User: The target is a BC1872 family protein from Brevibacillus: MRGNGDYMTEQQIIETLATKVMGWVPARLESQGVSHNCTTEQATYWAKVTTDENYGTVIDGKRYVYISRIDWNPLGNITHAYEVLEKLRSLGWRYILSDNTATGETICYLFDGCNTKSINSSAITPQEAICKAAMEVVEQGGIK

The starting design is this minibinder: EEWTLTLPVDADESDEEIRRDAEIAVRLLARQGVSDDFKDSLVSALLEARKRAPDGLARVRFTIR

Here is the predicted structure of the unmutated complex.
């Protein structure tokens, strides 16, 4: 995955972040309603668990709300990239962003409180740097 | 050259945890030429950002020398 000859598409990156970092469940609309019986590649929605008592669909004792897969893109949207960072924080990671005013280059540092696990990634935009660092966490097995 | 450092802070972080976060940041940025004097500026920014939790982000501009 990380070799010079091994590319992930933007779609594959987004799918990985949605499922492996955010913990969302692939879903699609079928004739009988929303189904979670689909692969990540087949998904047209991401299903998020919610605590809202008055909204969402209950499946197997959990209440879900749905995000269209085309409406969430952390590679192109800084707000979505911060959602990835905040999820990583909830899982015990900490972050620092450092951006160069003149060039726009951003370094995203991810680490624990004792600096025993650390990752840094750079890119020409902050959302790309964030996503690249988050993918490194996934690759190293840092999310259970 | 001007840079901006961005860090989040939780409302329940202690002053000691904030100082530790600042120390880690200075160590990570040492190759870019920041000094330990930057640490005090960062601690101050984190203490102010904690007051704005849960939306607390500390942002500190710095110049590499």
């Amino acid at each position: 995955m990380r070799g010079n000859g091994d590319y992930m598409t933007e779609q594959q990156i987004i799918e990985t972040l949605a499922t492996k970092v955010m913990g969302w469940v692939p879903a699609r609309l079928e004739s009988q309603g929303v189904s979670h019986n689909c692969t990540t590649e087949q998904a047209t929605y991401w299903a998020k668990v919610t605590t809202d008592e008055n909204y969402g669909t209950v499946i197997d004792g959990k209440r879900y709300v749905y995000i269209s897969r085309i409406d969430w893109n952390p590679l192109g949207n800084i707000t979505h990239a911060y959602e990835v960072l905040e999820k990583l924080r909830s899982l015990g990671w900490r972050y620092i962003l450092s951006d160069n005013t003149a060039t726009g280059e951003t370094i995203c540092y991810l680490f624990d409180g004792c600096n025993t696990k650390s990752i840094n990634s750079s890119a020409i935009t902050p959302q790309e740097a964030i996503c690249k660092a988050a993918m490194e966490v996934v690759e190293q097995g840092g999310i259970k | 050259e001007e840079w901006t450092l961005t860090l989040p802070v939780d409302a329940d972080e202690s002053d000691e945890e904030i100082r530790r976060d600042a120390e880690i940041a200075v160590r990570l940025l040492a190759r870019q030429g920041v000094s330990d004097d930057f640490k005090d500026s960062l601690v101050s920014a984190l203490l102010e950002a904690r007051k704005r939790a849960p939306d607390g982000l500390a942002r500190v501009r710095f110049t590499i020398r």

All structures and changes in binding discussed here are predicted by a model, with nothing measured in the lab.

What happens with Q32E? Gln32, in the binder's first helix, only grazes the target's Ser98, Ile107 and Tyr109.

Reply: The variant is much less likely to bind, by the model, so the starting design remains the reference. Glu32 makes no lasting contact, and binder Leu5 comes off target Ile96. A negative charge may be unwelcome beside these uncharged side chains.

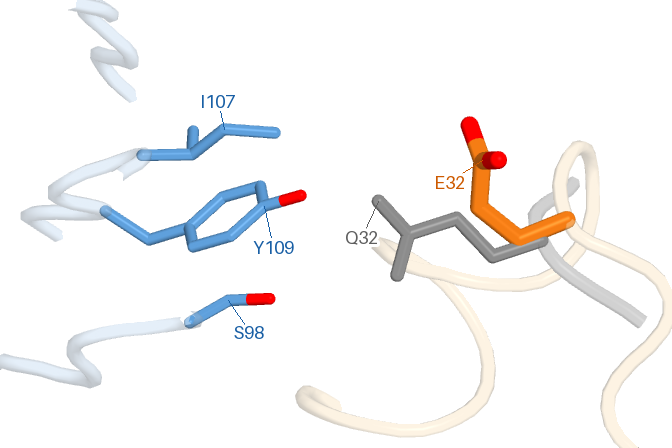
Q32E near target Ser98, Ile107 and Tyr109, with the old side chain in gray, the new one in orange and target residues in blue. The close-ups each come from a single predicted structure, whose polar contacts are dashed; the text counts only contacts that most of the models share.

User: And W3H? Trp3, on the binder's first strand, lies against target Ser98, Asp99 and Asn100.

Reply: The model rates it less likely to bind, and it is dropped. His3 reaches only Asn100, so in this design the smaller ring probably covers too little of the target's strand.

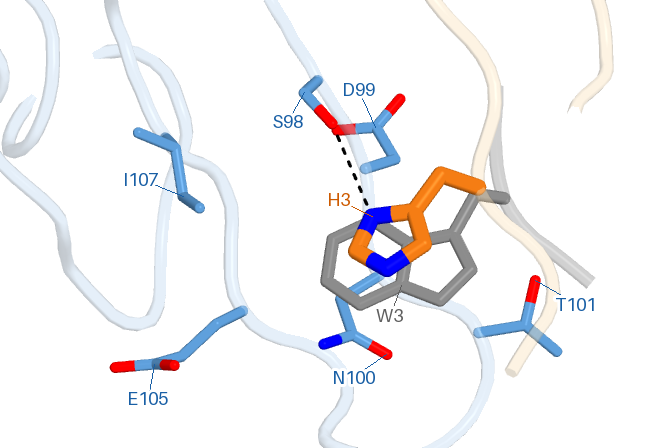
W3H with target Ser98, Asp99, Asn100 and nearby residues.

User: What about R59L, on the binder's second strand, where Arg59 has no steady contact with the target?

Reply: This variant is more likely to bind, by the model, and becomes the reference. Leu59 packs against target Tyr82, and a compact hydrophobic side chain plausibly suits that aromatic surface better than a flexible, charged one. Elsewhere, binder Glu13 gains a salt bridge to target Arg89, while binder Trp3 loses target Ser98.

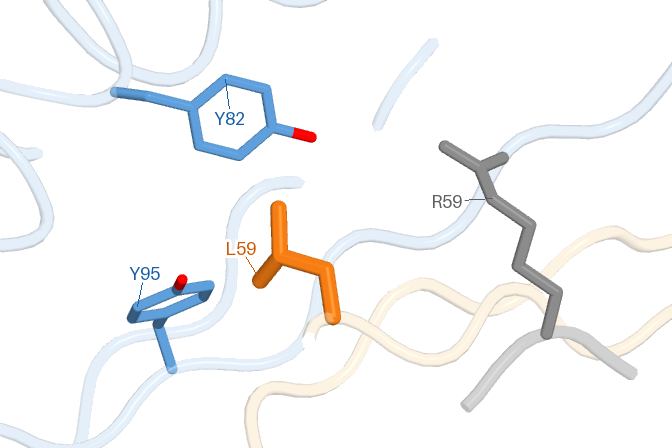
R59L beside target Tyr82 and Tyr95, with the old binder overlaid on the new pose.

User: Leu29, in the binder's first helix, just brushes target Ser98. How does L29Y fare?

Reply: Binding becomes far less likely in the model, and Leu29 stays. Tyr29 does form a hydrogen bond to Ser98, but binder Ile24 loses target Tyr109. The bulky ring may disturb how the helix sits.

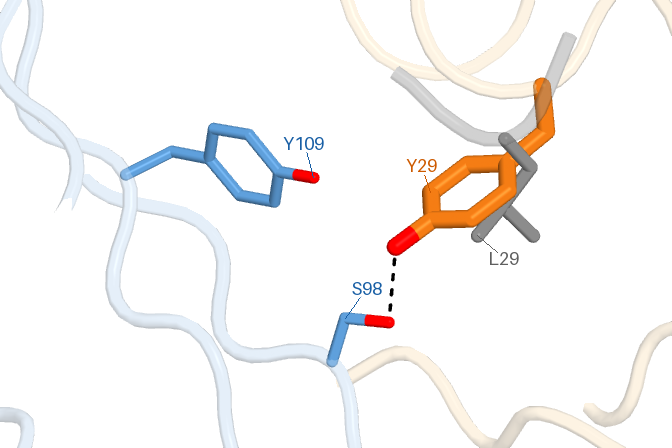
L29Y near target Ser98 and Tyr109.

User: In the same helix, Arg27 holds no steady contact with the target. What does R27G do?

Reply: By the model, the variant is about as likely to bind as the reference, which is retained. Gly27 makes no steady contact either, so the side chain here seems to contribute little.

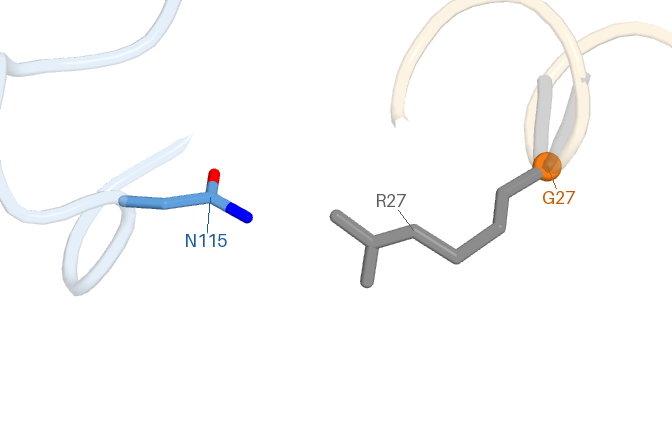
R27G near target Asn115.

User: Suppose W3H is combined with L57T. Binder Trp3 now packs only on target Asn100, and Leu57, on the second strand, rests on target Glu86 and Arg89.

Reply: The pair is more likely to bind, according to the model, and both changes enter the reference. His3 keeps the Asn100 contact, while Thr57 packs on Arg89 and hydrogen-bonds to it. A small polar residue may suit that charged patch, and position 3 has less to lose than before. Neither change is tested alone on this background, so the credit cannot be assigned.

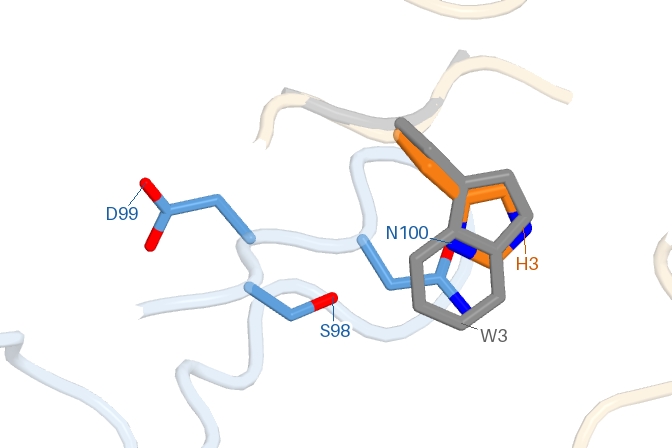
W3H alongside target Ser98, Asp99 and Asn100.

User: What about D10S with D21N? The binder's Asp10, on the first strand, forms a salt bridge with target Arg89, and its helical Asp21 forms one with target Arg94.

Reply: The model finds this variant less likely to bind, so it is set aside. Ser10 hardly reaches Arg89, and Asn21 only skims target Ile96 and Phe111. Losing charge pairing with the arginines is a likely cause, though this variant cannot show which bridge matters.

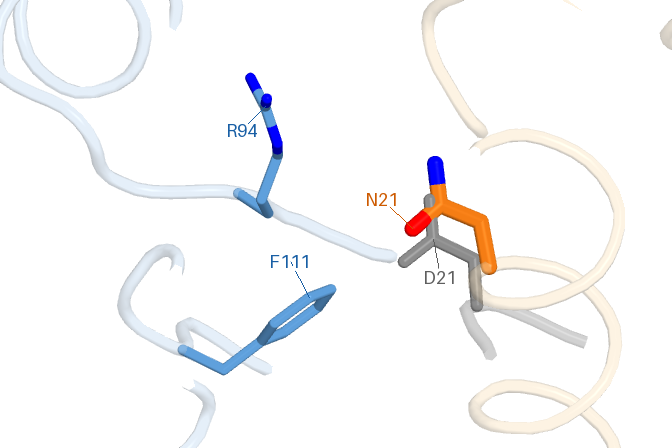
D21N near target Arg94 and Phe111.

User: How about E1S with S14T? Both are in binder loops, where Glu1 packs on target Ala102 and Ser14 has no regular partner.

Reply: The predicted likelihood of binding is essentially unchanged, and the reference stands. Ser1 lightly touches target Asn100 and Ala102, and Thr14 has no regular partner either. These mild substitutions seem to fall at the margins of the interface.

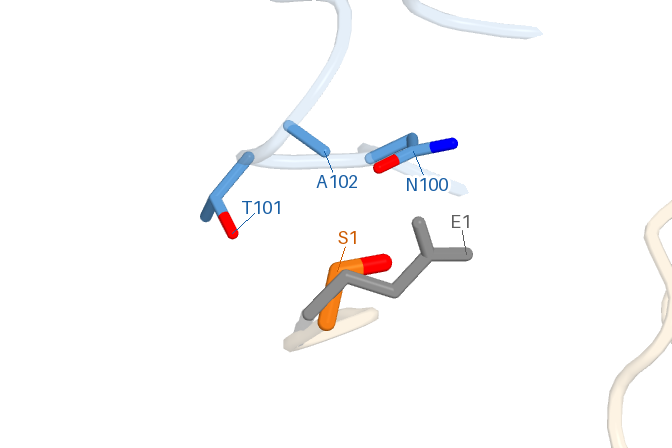
E1S beside target Asn100, Thr101 and Ala102.

User: Take E2Q with Q32G. Binder Glu2 packs on target Thr101 and hydrogen-bonds to it through the backbone, while Gln32 grazes target Ser98, Asn100 and Ile107.

Reply: That variant is much less likely to bind, by the model, and is not kept. Gln2 preserves the hydrogen bonds but not the packing, and Gly32 has no steady contact. Binder Ile24 also leaves target Ile96, Tyr109 and Asn115. Glycine may loosen the helix, and Q32E also hints that Gln32 matters, but E2Q could share the blame.

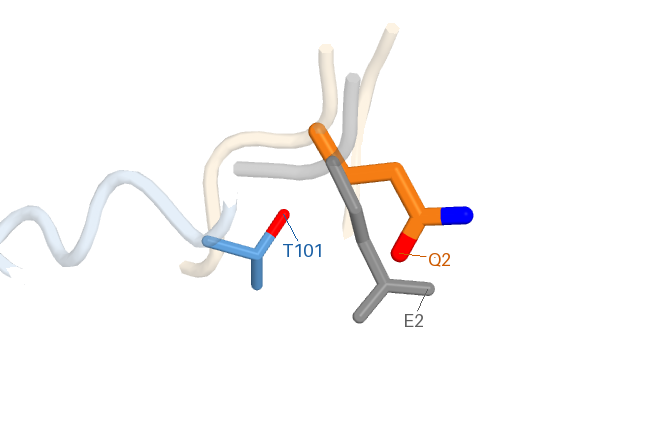
E2Q next to target Thr101.

User: What follows from H3L with L59A? Binder His3 sits on target Asn100, and Leu59 in the current reference packs on both target Tyr82 and Tyr95.

Reply: The model makes binding far less likely, so neither is adopted. Leu3 still packs on Asn100, whereas Ala59 loses both tyrosines. Alanine is probably too short to reach them, although the effect of H3L is not separated out.

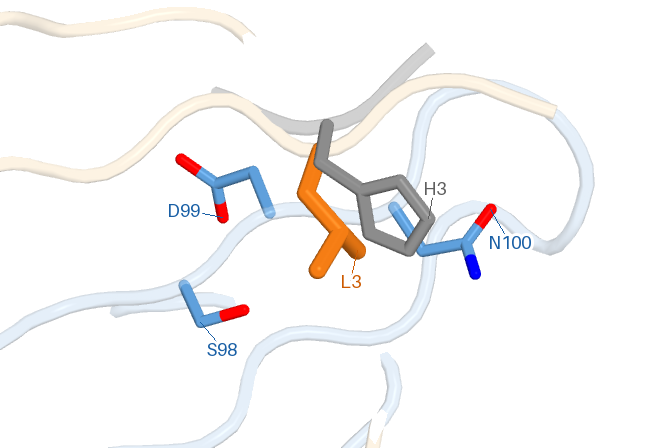
H3L with target Ser98, Asp99 and Asn100.

User: And R20K with T57S? Arg20, in the binder's first helix, hydrogen-bonds to the backbone of target Gly113 and lies near the like-charged target Arg94. Binder Thr57 packs on and hydrogen-bonds to target Arg89.

Reply: It is about equally likely to bind, by the model, and the reference is unchanged. Lys20 keeps the Gly113 bond without the close approach to Arg94, while Ser57 only brushes Arg89. Either the Thr57 hydrogen bond is dispensable, or reduced repulsion offsets its loss.

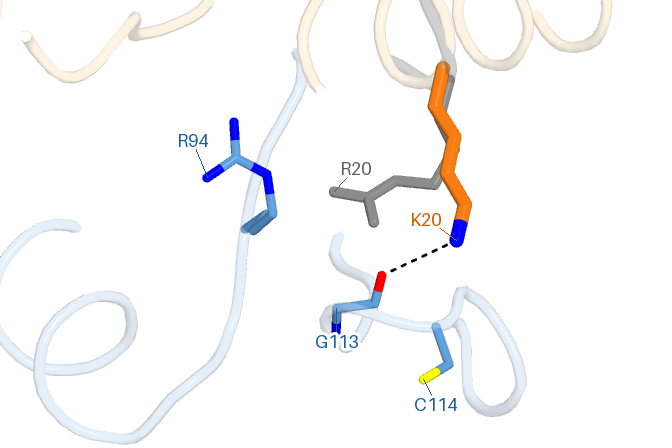
R20K near target Arg94, Gly113 and Cys114.

User: What about H3T with T4S, on the binder's first strand? His3 packs on target Asn100, and Thr4 pairs backbone to backbone with target Asp99.

Reply: In the model this variant is much less likely to bind, and it is discarded. Thr3 hydrogen-bonds to Asn100 and Ser4 keeps the backbone pairing, but binder Glu2 and Ile24 stop packing on target Thr101 and Tyr109, respectively. Losing the histidine ring or threonine's preference for strands might matter, though the contacts do not clearly account for so large a drop.

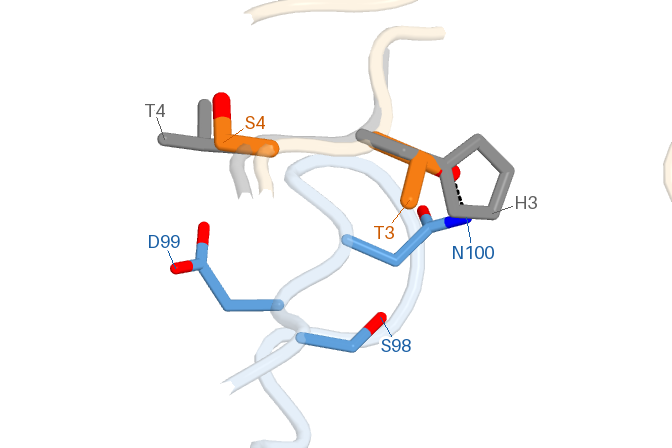
H3T and T4S along target Ser98, Asp99 and Asn100.

User: Further along that strand, binder Leu5 packs on target Ser98. What does L5K give?

Reply: A variant far less likely to bind, by the model, so leucine stays. Lys5 packs on Ser98 and adds a hydrogen bond to it, yet binder Thr6 stops packing on target Leu97, and binder Ile24 comes off target Ile96. A charged group probably fits poorly where the binder's strand and helix meet this largely hydrophobic surface.

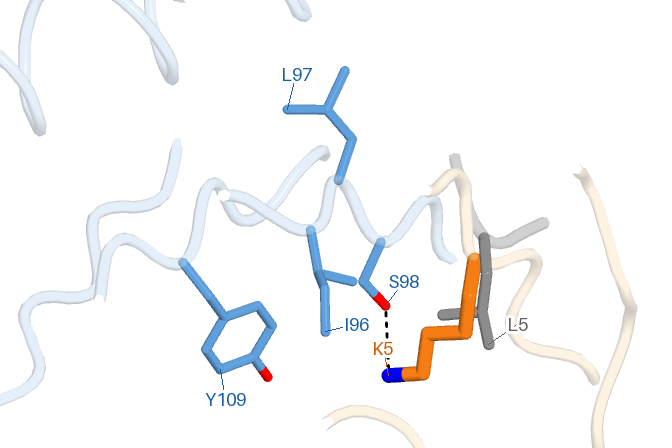
L5K among target Ile96, Leu97, Ser98 and Tyr109.

User: How do I24V and L29M fare together? In the binder's helix, Ile24 packs on target Ile96, Tyr109, Phe111 and Asn115, while Leu29 skims target Ser98.

Reply: They leave the design less likely to bind in the model, and are not carried forward. Val24 retains only Phe111, and Met29 has no steady contact. The shorter valine likely underfills the hydrophobic patch, but L29M may contribute too.

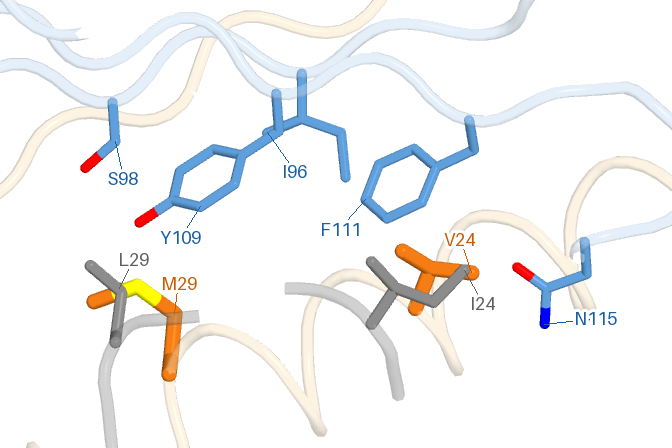
I24V and L29M facing target Ile96, Ser98, Tyr109, Phe111 and Asn115.

User: Consider E1I with R61Y. Binder Glu1 rests on target Ala102, and Arg61, on the second strand, makes slight contact with target Asp99.

Reply: This one is less likely to bind, by the model, so the reference holds. Ile1 only grazes target Thr101 and Ala102, Tyr61 finds no steady partner, and binder Leu59 loses target Tyr82. That indirect loss, or removing a positive charge near Asp99, could be responsible.

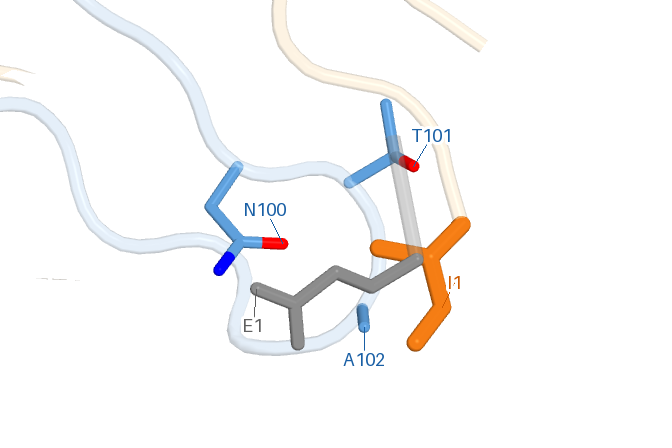
E1I near target Asn100, Thr101 and Ala102.

User: What about L5W with T6Y? Binder Leu5 lies on target Ser98, and Thr6 both packs on target Leu97 and pairs with its backbone.

Reply: The model judges it much less likely to bind, and it is rejected. There is no reliable predicted placement of the binder, so new contacts cannot be described. Adjacent large aromatics may simply obstruct the strand pairing.

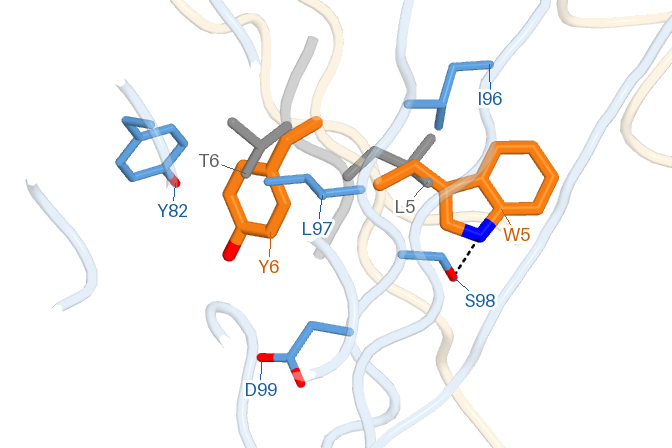
L5W and T6Y with target Tyr82 and the stretch from Ile96 to Asp99.

User: And T4I with L7F, on the same strand? Binder Thr4 pairs with the backbone of target Asp99, and Leu7 packs on target Ile96.

Reply: By the model, the variant is less likely to bind, and both original residues stay. Ile4 keeps the pairing and adds packing on target Thr101, while Phe7 still meets Ile96. However, binder Ile24 loses Ile96, and binder Asp10 comes close to the like-charged target Glu86. The larger side chains may shift the fit, with neither singled out.

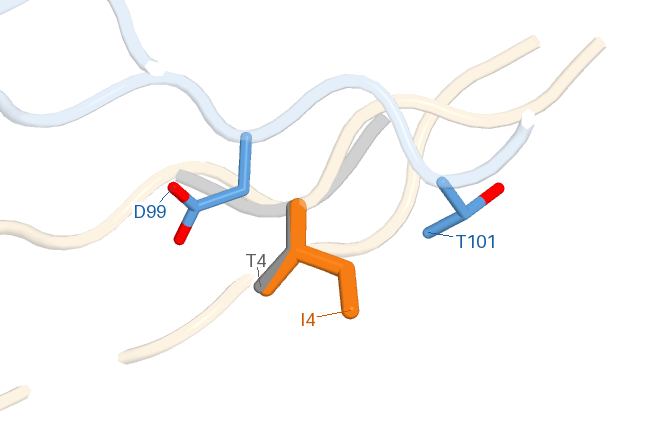
T4I beside target Asp99 and Thr101.

User: What does D10S do alone, given binder Asp10's salt bridge to target Arg89?

Reply: The model sees it as about as likely to bind, leaving the reference in place. Ser10 scarcely touches Arg89, but binder Glu13 forms a salt bridge to that arginine and may compensate. This points to D21N, and the lost bridge to target Arg94, as the likelier cause of the earlier paired variant's decline.

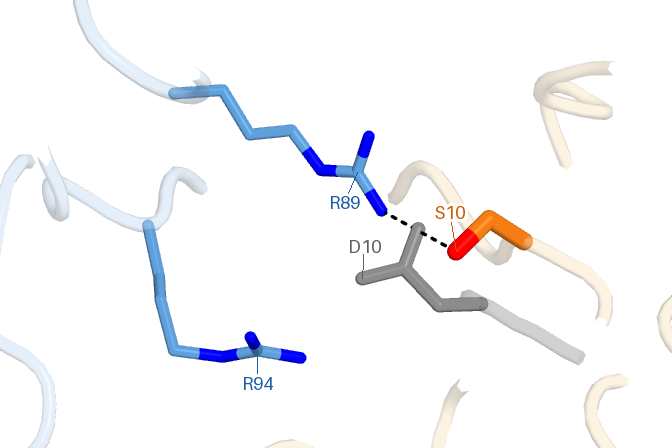
D10S near target Arg89 and Arg94.

User: What happens with L59G, where binder Leu59 packs on target Tyr82 and Tyr95?

Reply: The variant is far less likely to bind, by the model, and leucine is retained. Gly59 has no steady contact, and binder residues along the first strand lose packing too, including Thr6 on target Leu97. Together with the arginine and alanine results, this suggests the site needs a hydrophobic side chain long enough to reach the tyrosines. Glycine may also destabilize the binder's strand.

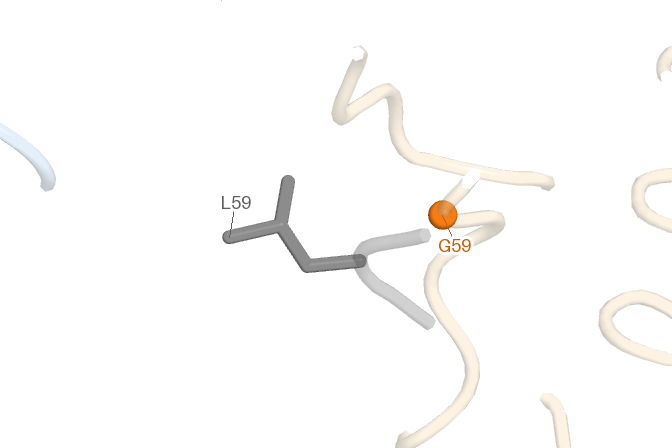
L59G, with the old binder overlaid on the new pose and no target residue near enough to be drawn.

User: Which design comes out best overall?

Reply: The one carrying W3H, L57T and R59L. By the model, it is more likely to bind than the starting design, and its interface is predicted with confidence. Its sequence is: EEHTLTLPVDADESDEEIRRDAEIAVRLLARQGVSDDFKDSLVSALLEARKRAPDGTALVRFTIR

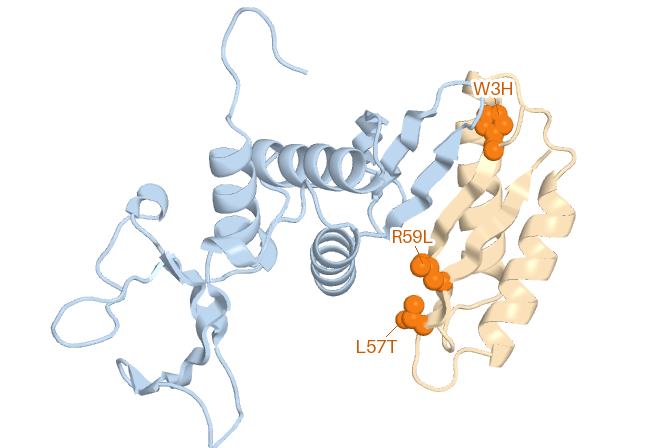
The final complex, with the target in pale blue, the binder in pale orange and side chains that differ from the start as orange spheres.

User: So what does this target want from a binder?

Reply: The predictions favor a strand running along the target's own, with binder positions 2, 4 and 6 making backbone hydrogen bonds to target Thr101, Asp99 and Leu97. Threonines at 4 and 6 and leucines at 5 and 7 suit it, while position 3 does best with a ring against target Asn100, histidine when paired with Thr57.

They also favor medium-sized hydrophobic side chains on the aromatic patches: binder Leu59 against target Tyr82 and Tyr95, and binder Ile24 against target Ile96, Tyr109 and Phe111, with Leu28 alongside. Among the polar contacts, an acid at binder position 21 facing target Arg94 appears more important than one at 10, and a small hydroxyl-bearing residue at 57 fits beside target Arg89. Binder positions 1, 14, 20 and 27 tolerate certain substitutions.

The predictions argue against lysine at binder position 5, glutamate at 32, tyrosine at 29, large aromatics in the paired strand at positions 5 to 7, and a shrunken side chain at 59. An added hydrogen bond does not make up for disturbed packing in these models.